The target is an ASCH domain-containing protein from Bacillota, possibly a single domain of it.

Target sequence: MEFFFVFQNRTFDREQQGGYLWAPDGCRAHWQKMRSVTCGDIIFHSYQRKIVAISIAKTDCYTARRPTELAIEQLWDDQGLRVDCDYYLLPSTLDTHGIMSDLLKLQPKKYAPFNKSGKGNRGYLFDCSASMASFLLNALIQSDSNREVIQHFQKILLNL

Starting binder sequence: MSPEELLANELTEQIRRRVGADAKVNVKQAEREGKRVFAVRIEVEGNTFRFVVEFLDLRDPSVQMFLIQLLANSIAKKVAREIRKEEQ

Structure prediction before any mutation:
């Protein structure tokens, strides 16, 4: 089981409603990170500098055309990379600004979501270290509205 | 579709992906020590596996699907690991 971090600042509502991640198939390293996702992997979703959802991959990464709901400014069918996901929308979101010093300490050295100044790197999907994932889950349970589901999620991870 | 049927269907699919074999899966709800659980029986490749896992009964269907997917993946991974040990 691997953890990932995704920026969906322009696409979250559509991708969440459709139950997927999609990125164009390009040569940049961040586009290729999608190929690392396998069924059962966990994704933390950032929207406008907040963690707004956690999802679990239902599939491995596969090639698929751009979803029609994402074709805003360009109308051609380009090939891309897709993962189908079950989204858990967090009742209480988590501001990444207020925890940035911890995120910078805990994030991986390579393919990390944030630069040294605490701004999001260019790209879509990034690695999330196990320690970063644990920190995010522990921060999320500080809100009563998140606590029951996230504690149950942590229990499943530990006992199985 | 009931949570039991959803978990059984997801387990069947996940075991096929990981093992390459069809599994016979039975899931029943039970109560153990005051907690709601799934009692899971899996027959695959001549093996029988049994799990008793805590079940969080929530009204939100999307949260239930997320938790069911997590359970199915965790159990199927454990089954696949045990089958691979026997093949060595």
């Amino acid at each position: 089981m691997e953890f990932f971090f995704v920026f969906q600042n322009r696409t979250f509502d559509r991708e969440q409603q459709g139950g997927y991640l999609w990125a164009p198939d390009g040569c940049r390293a961040h586009w290729q990170k999608m190929r690392s996702v396998t069924c059962g992997d966990i994704i933390f979703h950032s929207y406008q500098r907040k963690i707004v959802a956690i999802s679990i991959a239902k599939t491995d990464c596969y090639t698929a055309r751009r979803p029609t709901e994402l074709a805003i400014e360009q109308l051609w069918d380009d090939q891309g990379l897709r993962v189908d996901c079950d989204y858990y929308l967090l009742p209480s979101t988590l501001d990444t600004h207020g925890i940035m010093s911890d995120l910078l300490k805990l994030q991986p050295k390579k393919y990390a979501p944030f630069n040294k100044s605490g701004k999001g790197n260019r790209g879509y999907l990034f690695d999330c270290s196990a320690s970063m994932a644990s920190f995010l889950l522990n921060a999320l349970i500080q809100s009563d509205s998140n606590r029951e589901v996230i504690q149950h999620f942590q229990k499943i991870l530990l006992n199985l | 579709m009931s949570p039991e049927e959803l978990l059984a269907n997801e387990l069947t699919e996940q075991i096929r992906r990981r093992v390459g074999a069809d599994a016979k899966v039975n899931v029943k709800q039970a109560e153990r020590e005051g907690k709601r659980v799934f009692a899971v029986r899996i027959e695959v490749e001549g093996n029988t596996f049994r799990f008793v896992v805590e079940f969080l009964d929530l009204r939100d269907p999307s949260v239930q699907m997320f938790l069911i997917q997590l359970l199915a993946n965790s159990i199927a991974k454990k089954v696949a690991r045990e089958i691979r040990k026997e093949e060595q």

All structures and effects on binding described here come from computation, not from experiment.

## Variant 1: Leu58Ile

Binder Leu58 lies in a loop and only grazes target Glu148 and Val149. With Leu58Ile, the design is predicted to bind better than the starting binder and becomes the reference. Isoleucine makes the same faint contacts, so these do not explain the gain. Its branched side chain may suit the local shape of the loop.

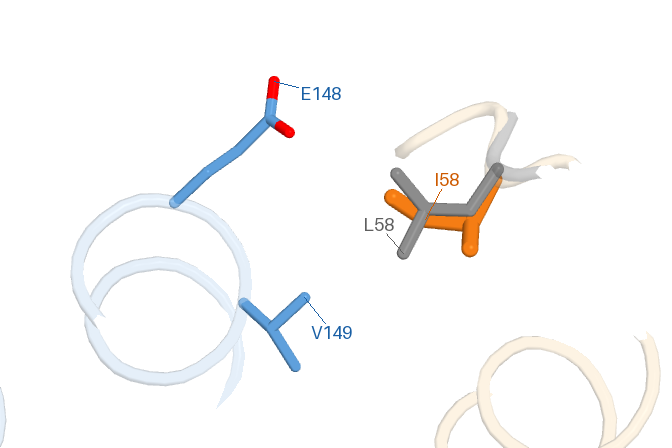
Leu58Ile beside target Glu148 and Val149, with the old side chain in gray, the new one in orange and target residues in blue. Throughout, dashed lines are the polar contacts of just the one model drawn; some don't hold up in repeat predictions, and the text doesn't count them.

## Variant 2: Ser74Arg + Lys77Arg

In the binder's second helix, Ser74 rests against target Leu160 and Lys77 brushes target Met1. The modelled interaction gets stronger, and both mutations enter the reference.

Arg74 reaches target Met1, Leu157 and Leu160 and hydrogen-bonds to the backbone of Leu157. Arg77 remains at the margin of target Met1, while binder Ile75 gains contact with target Leu160. Arginine can lay its long stem along nonpolar residues while its tip finds a backbone oxygen, which plausibly suits the end of this target helix. The contacts point toward position 74, although neither mutation is tested alone.

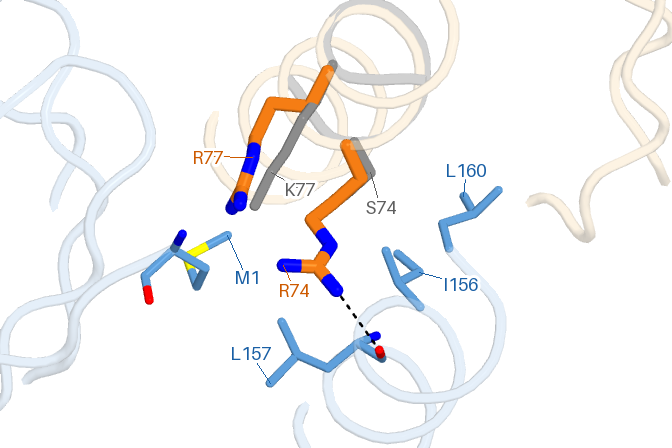
Ser74Arg + Lys77Arg with target Met1, Ile156, Leu157 and Leu160.

## Variant 3: Ser62Arg

Binder Ser62, in the second helix, lightly touches target Tyr87. Ser62Arg leaves predicted binding about the same and is not retained. Arginine extends toward target Gln16 as well, but both contacts are marginal, suggesting that extra length finds little to grip here.

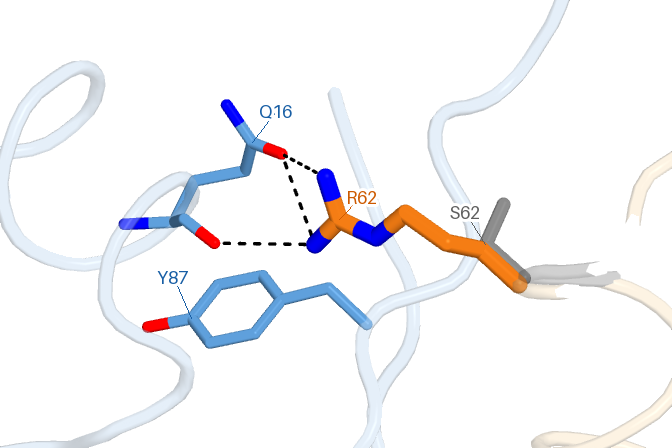
Ser62Arg near target Gln16 and Tyr87.

## Variant 4: Leu56Ile

The binder's loop residue Leu56 lies against Glu148, Val149 and His152 on a target helix. The predicted effect of Leu56Ile is neutral, so leucine stays. Isoleucine keeps target Glu148 and His152 but loses Val149, a contact that appears dispensable.

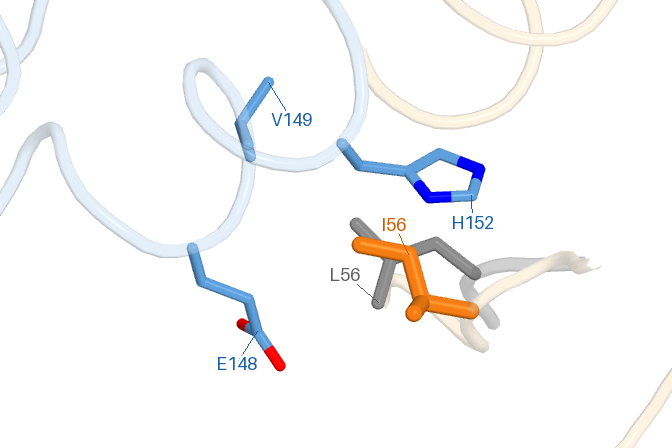
Leu56Ile with target Glu148, Val149 and His152.

## Variant 5: Arg17Tyr + Val63Tyr + Leu70Phe

Arg17, in the binder's first helix, contacts target Cys39. In its second helix, Val63 meets target Tyr88 and Val149, and Leu70 sits among target Ile56, Phe153 and Ile156. This variant is predicted to bind worse and is discarded.

The aromatic residues keep those partners and add others. Tyr17 hydrogen-bonds to the backbone of target Asp60, Tyr63 reaches target Pro91, and Phe70 reaches target Ile42 and Leu157. Broader contact therefore does not guarantee a better prediction. The larger rings may crowd an already filled interface, but the loss cannot be assigned to any one of them.

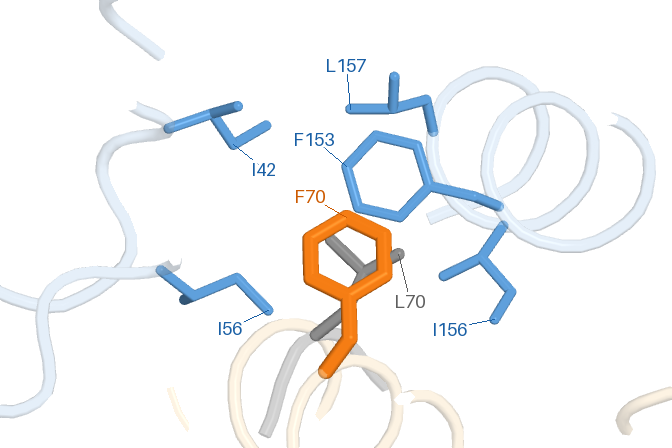
Leu70Phe among target Ile42, Ile56, Phe153, Ile156 and Leu157.

## Variant 6: Ile75Met

Ile75, in the binder's second helix, leans on target Leu160. With Ile75Met, the modelled interaction is essentially unchanged, and the reference stands. Methionine preserves the contact and binder Phe51 joins it. Either nonpolar side chain seems adequate to cover this terminal leucine.

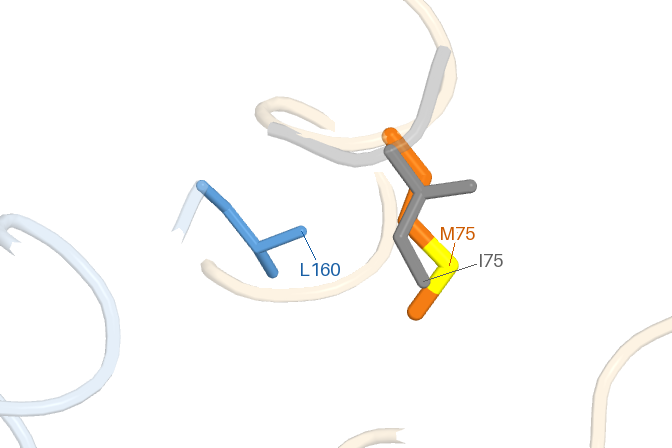
Ile75Met beside target Leu160.

## Variant 7: Gln14Val + Arg77Lys + Lys78Arg

Gln14, in the binder's first helix, skims target Cys39 and Lys58. Binder Arg77 grazes target Met1, and binder Lys78 lies against target Leu160. The combination is predicted to bind about as well as the reference and is not adopted.

Val14 and Lys77 have no persistent partners, while Arg78 keeps target Leu160. Binder Arg17 gains a hydrogen bond to the backbone of target Lys58, and binder Gln69 loses target Asp86. These peripheral changes may be individually minor or may cancel.

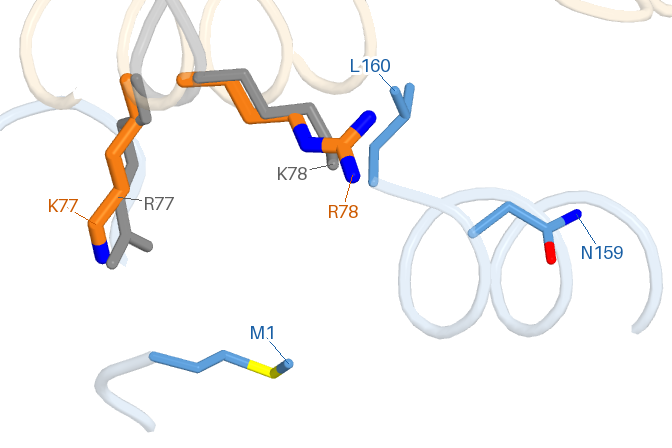
Lys78Arg and Arg77Lys with target Met1, Asn159 and Leu160.

## Variant 8: Phe51Leu + Leu56Arg

Phe51, on the binder's third strand, has no lasting target contact in the reference. Binder Leu56 covers target Glu148, Val149 and His152. The predicted effect is strongly negative, and the pair is rejected.

The binder can no longer be placed reliably on the target, so its new contacts are unknown. Arginine may be hard to accommodate beside target Val149, despite the nearby acidic Glu148. Shrinking Phe51 could also disturb the binder's own packing.

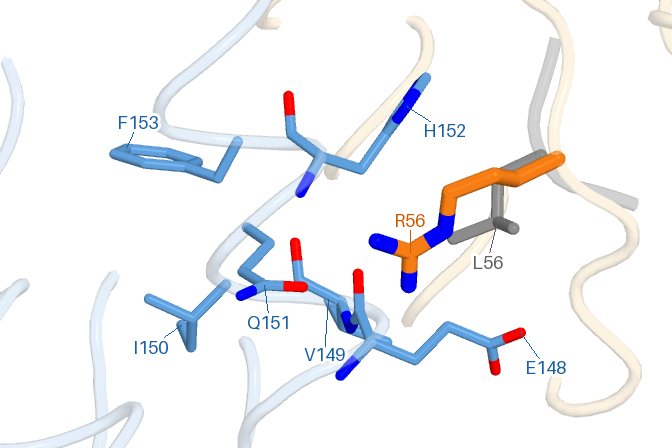
Leu56Arg, overlaid on the reference pose, beside target residues Glu148 through Phe153.

## Variant 9: Phe66Glu + Gln69Glu + Ile75Thr

All three positions belong to the binder's second helix. Phe66 nestles among target Ile54, Ser55, Ile56, Tyr88 and Phe153, Gln69 meets target Ile56 and Asp86, and Ile75 contacts target Leu160. The modelled interaction gets much weaker, and none of the mutations is kept.

No dependable bound arrangement emerges. Glu66 would bury a charge in a largely hydrophobic site, Glu69 could repel target Asp86, and Thr75 would offer less nonpolar surface. Any of these could contribute.

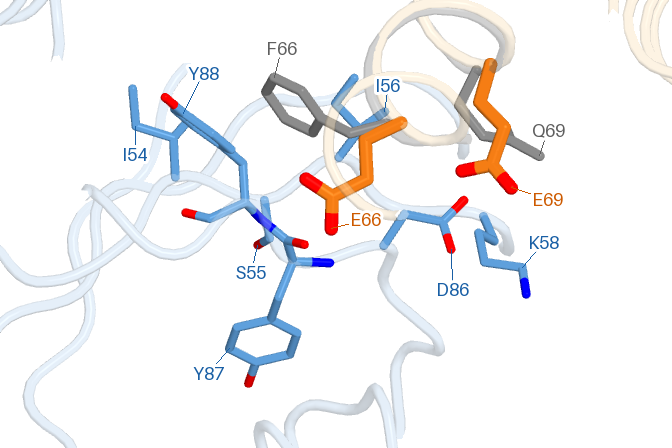
Phe66Glu and Gln69Glu, overlaid on the reference pose, near target Ile54, Ile56, Lys58, Asp86 and Tyr88.

## Variant 10: Lys78Phe

Binder Lys78, late in the second helix, touches target Leu160. Lys78Phe makes no appreciable difference to predicted binding and is left out. The ring finds no stable partner. Binder Val53 also loses target Leu160, and binder Leu71 loses target Ile156. Added hydrophobicity seems to bring no benefit at this edge of the interface.

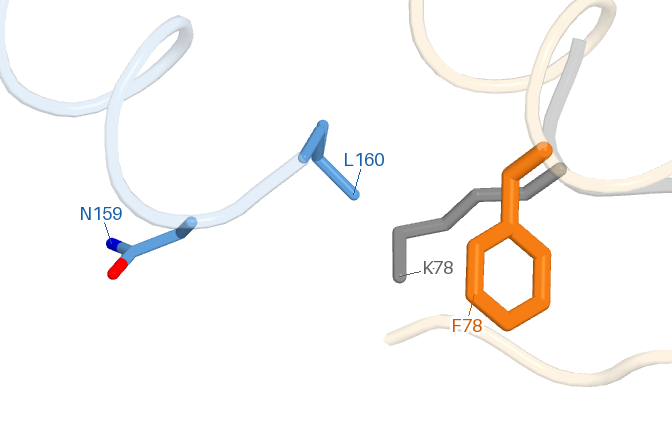
Lys78Phe near target Asn159 and Leu160.

## Variant 11: Gln14Ile + Leu56Ala + Gln69Met

Binder Gln14 lies at the fringe of target Cys39 and Lys58. Binder Leu56 contacts target Glu148, Val149 and His152, and binder Gln69 contacts target Ile56 and Asp86. The net predicted effect is neutral, and the reference is unchanged.

Ile14 has no steady partner, Ala56 retains only target His152, and Met69 just skims target Ile56, Lys58 and Asp86. Elsewhere, binder Leu70 reaches target Ile42, while binder Arg77 forms a salt bridge with target Asp41 and a hydrogen bond to the backbone of target Cys39. These gains may offset the losses, or position 56 may simply need little bulk.

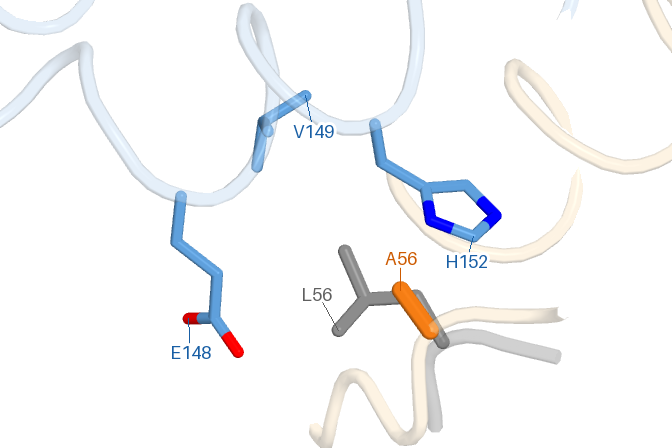
Leu56Ala with target Glu148, Val149 and His152.

## Variant 12: Glu4Pro

Glu4, at the start of the binder's first helix, makes no regular contact with the target. Predicted binding holds level with Glu4Pro, which is not carried forward. Proline also stays clear of the target, and it is generally tolerated in the first turn of a helix.

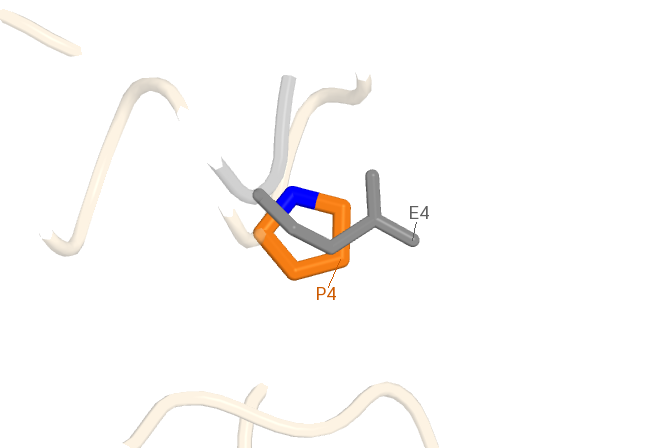
Glu4Pro, with no target residue close enough to be drawn.

## Variant 13: Leu70Gln + Arg77Asn

Binder Leu70 occupies the patch formed by target Ile56, Phe153 and Ile156, while binder Arg77 lightly touches target Met1. The variant is predicted to bind far worse and is dropped.

Its position on the target is too uncertain to assign contacts. A likely cause is the polar amide of Gln70, which would give up water for a surface with few hydrogen-bond partners. Asn77 also removes a positive charge near target Asp41 and favors helices less, so it may share responsibility.

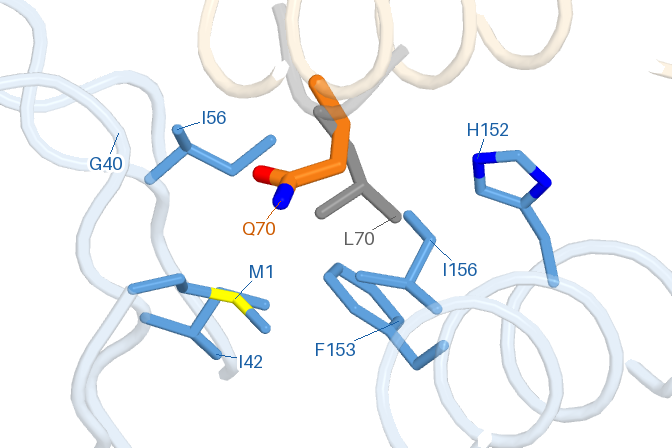
Leu70Gln with nearby target residues, including Ile42, Ile56, Phe153 and Ile156.

## Variant 14: Arg18Ser

Arg18, in the binder's first helix, donates a hydrogen bond to the backbone of target Cys39. The modelled interaction is about as strong with Arg18Ser, and arginine is retained.

Serine loses the contact, and binder Gln69 parts from target Asp86. However, binder Arg77 now bonds to the Cys39 backbone and pairs with target Asp41. One arginine may be standing in for the other at this polar rim.

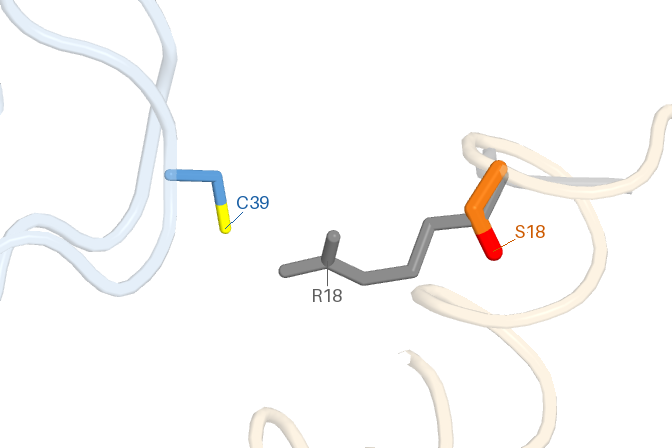
Arg18Ser near target Cys39.

## Variant 15: Phe66Trp + Leu70Val + Lys78Arg

Along the binder's second helix, Phe66 contacts target Ile54, Ser55, Ile56, Tyr88 and Phe153. Leu70 contacts target Ile56, Phe153 and Ile156, and Lys78 contacts target Leu160. The predicted effect is positive, and this variant becomes the reference.

Trp66 lies against target Ile54, Asp86, Tyr88 and Phe153 and hydrogen-bonds to the backbones of Ile54 and Asp86. Val70 keeps the same partners as leucine, and Arg78 bonds to the backbone of target Asn159. Binder Phe51, Asn73 and Arg74 gain target Leu160, Ile56 and Ile156, respectively. Binder Leu56 loses target Val149, and binder Gln69 loses target Asp86.

Tryptophan combines a broad nonpolar ring with a hydrogen-bond donor, and the smaller valine one turn away may make room for it. This remains an inference, since the mutations arrive together. Lys78Arg also appears in variant 7, with no net predicted gain.

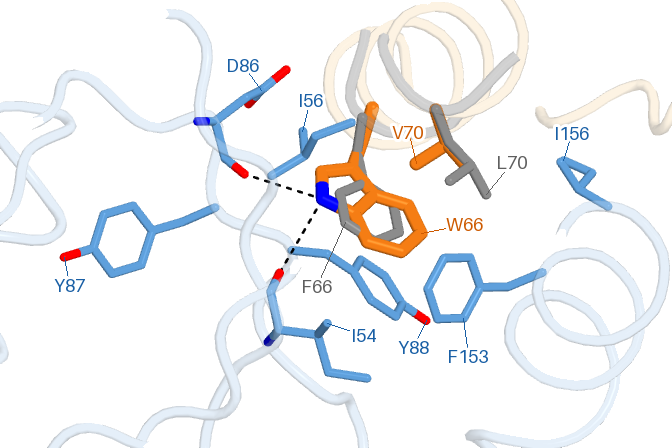
Phe66Trp and Leu70Val among target Ile54, Ile56, Asp86, Tyr88, Phe153 and Ile156.

## Variant 16: Asn26Asp

Asn26, on the binder's first strand, has no consistent target partner. Asn26Asp is predicted to bind much like the reference and is not kept. Aspartate makes no contact either, so the added charge is probably too remote to matter.

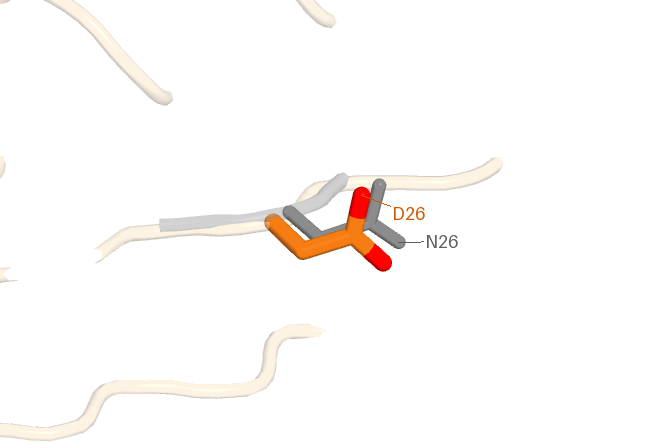
Asn26Asp, with no target residue within drawing range.

## Variant 17: Glu86Ala

Binder Glu86 sits near the end of the second helix, off the interface. The predicted effect of Glu86Ala is negligible, and the reference stands. Alanine, which suits helices, likewise does not engage the target. Binder Phe51 loses target Leu160 at no evident cost.

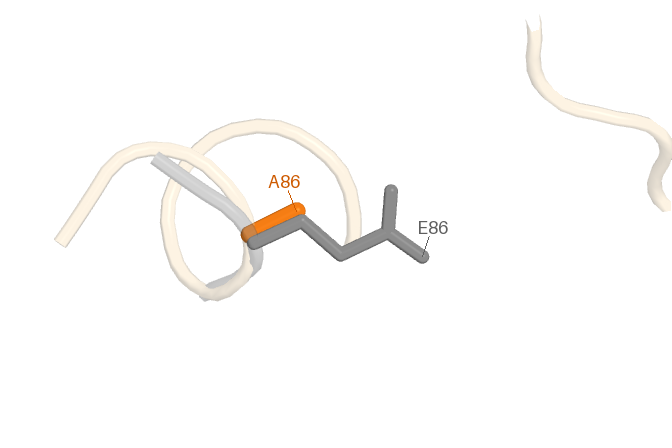
Glu86Ala, with no target residue near enough to appear.

## Variant 18: Val53Pro + Gln64Arg + Val70Leu

Val53, on the binder's third strand, touches target Leu160. In the binder's second helix, Gln64 has no steady partner, and Val70 meets target Ile56, Phe153 and Ile156. The modelled interaction becomes far weaker, and the variant is rejected.

No trustworthy model of the complex results. Proline lacks a backbone hydrogen-bond donor and could disrupt the binder's sheet. Leu70 is compatible with Phe66 in earlier designs but might be crowded beside Trp66. Neither explanation, nor any role for Arg64, is tested separately.

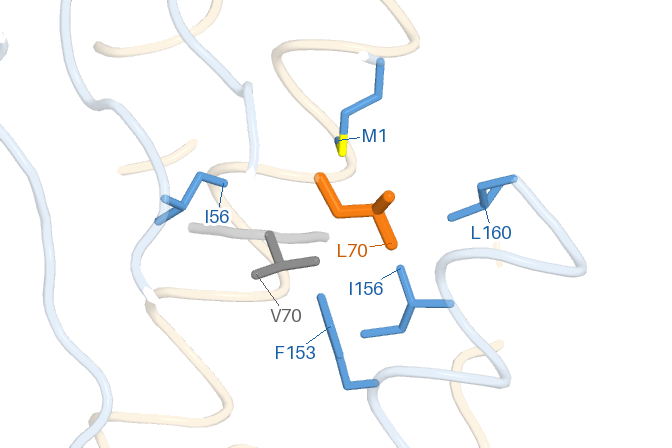
Val70Leu, overlaid on the reference pose, with target Met1, Ile56, Phe153, Ile156 and Leu160.

## Final design

The best design overall is variant 15, carrying Leu58Ile + Phe66Trp + Leu70Val + Ser74Arg + Lys77Arg + Lys78Arg. It is predicted to bind far better than the starting binder, and its interface is modelled with confidence.

Final binder sequence: MSPEELLANELTEQIRRRVGADAKVNVKQAEREGKRVFAVRIEVEGNTFRFVVEFLDIRDPSVQMWLIQVLANRIARRVAREIRKEEQ

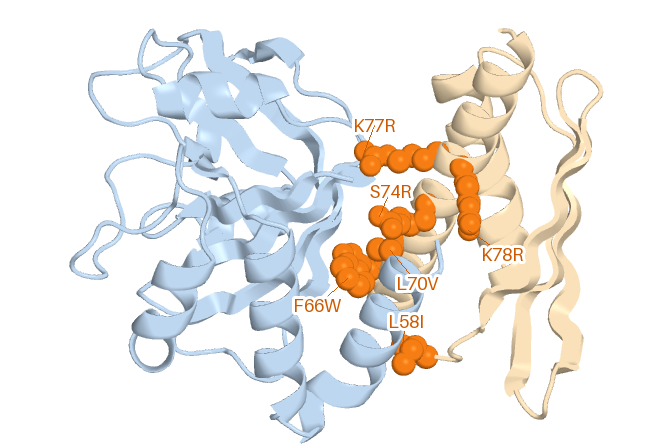
The final complex, with the target in pale blue, the binder in pale orange and side chains that differ from the start as orange spheres.

## What the predictions favor

The predictions favor a binder helix that covers the hydrophobic surface around target Ile54, Ile56, Tyr88, Val149, Phe153 and Ile156. The preferred pairing is a large aromatic with a hydrogen-bond donor at binder position 66 and a compact aliphatic residue at 70, flanked by nonpolar Val63, Leu67 and Leu71. In the binder's loop, isoleucine is favored over leucine at 58, while 56 accepts several nonpolar residues.

At the rim, long basic side chains are favored. In the final model, binder Arg74 and Arg78 bond to the target backbone at Leu157 and Asn159, while binder Arg77 engages target Cys39 and Asp41. Nonpolar binder residues 51, 53 and 75 cover target Leu160, and binder Glu54 pairs with target Lys155.

The features to avoid are inferred from combined mutations: charged or polar residues at binder positions 66 and 70, arginine at 56 together with a smaller residue at 51, proline within the third strand, and larger aromatics at 17, 63 and 70 at once. Substitutions away from the interface offer little predicted benefit.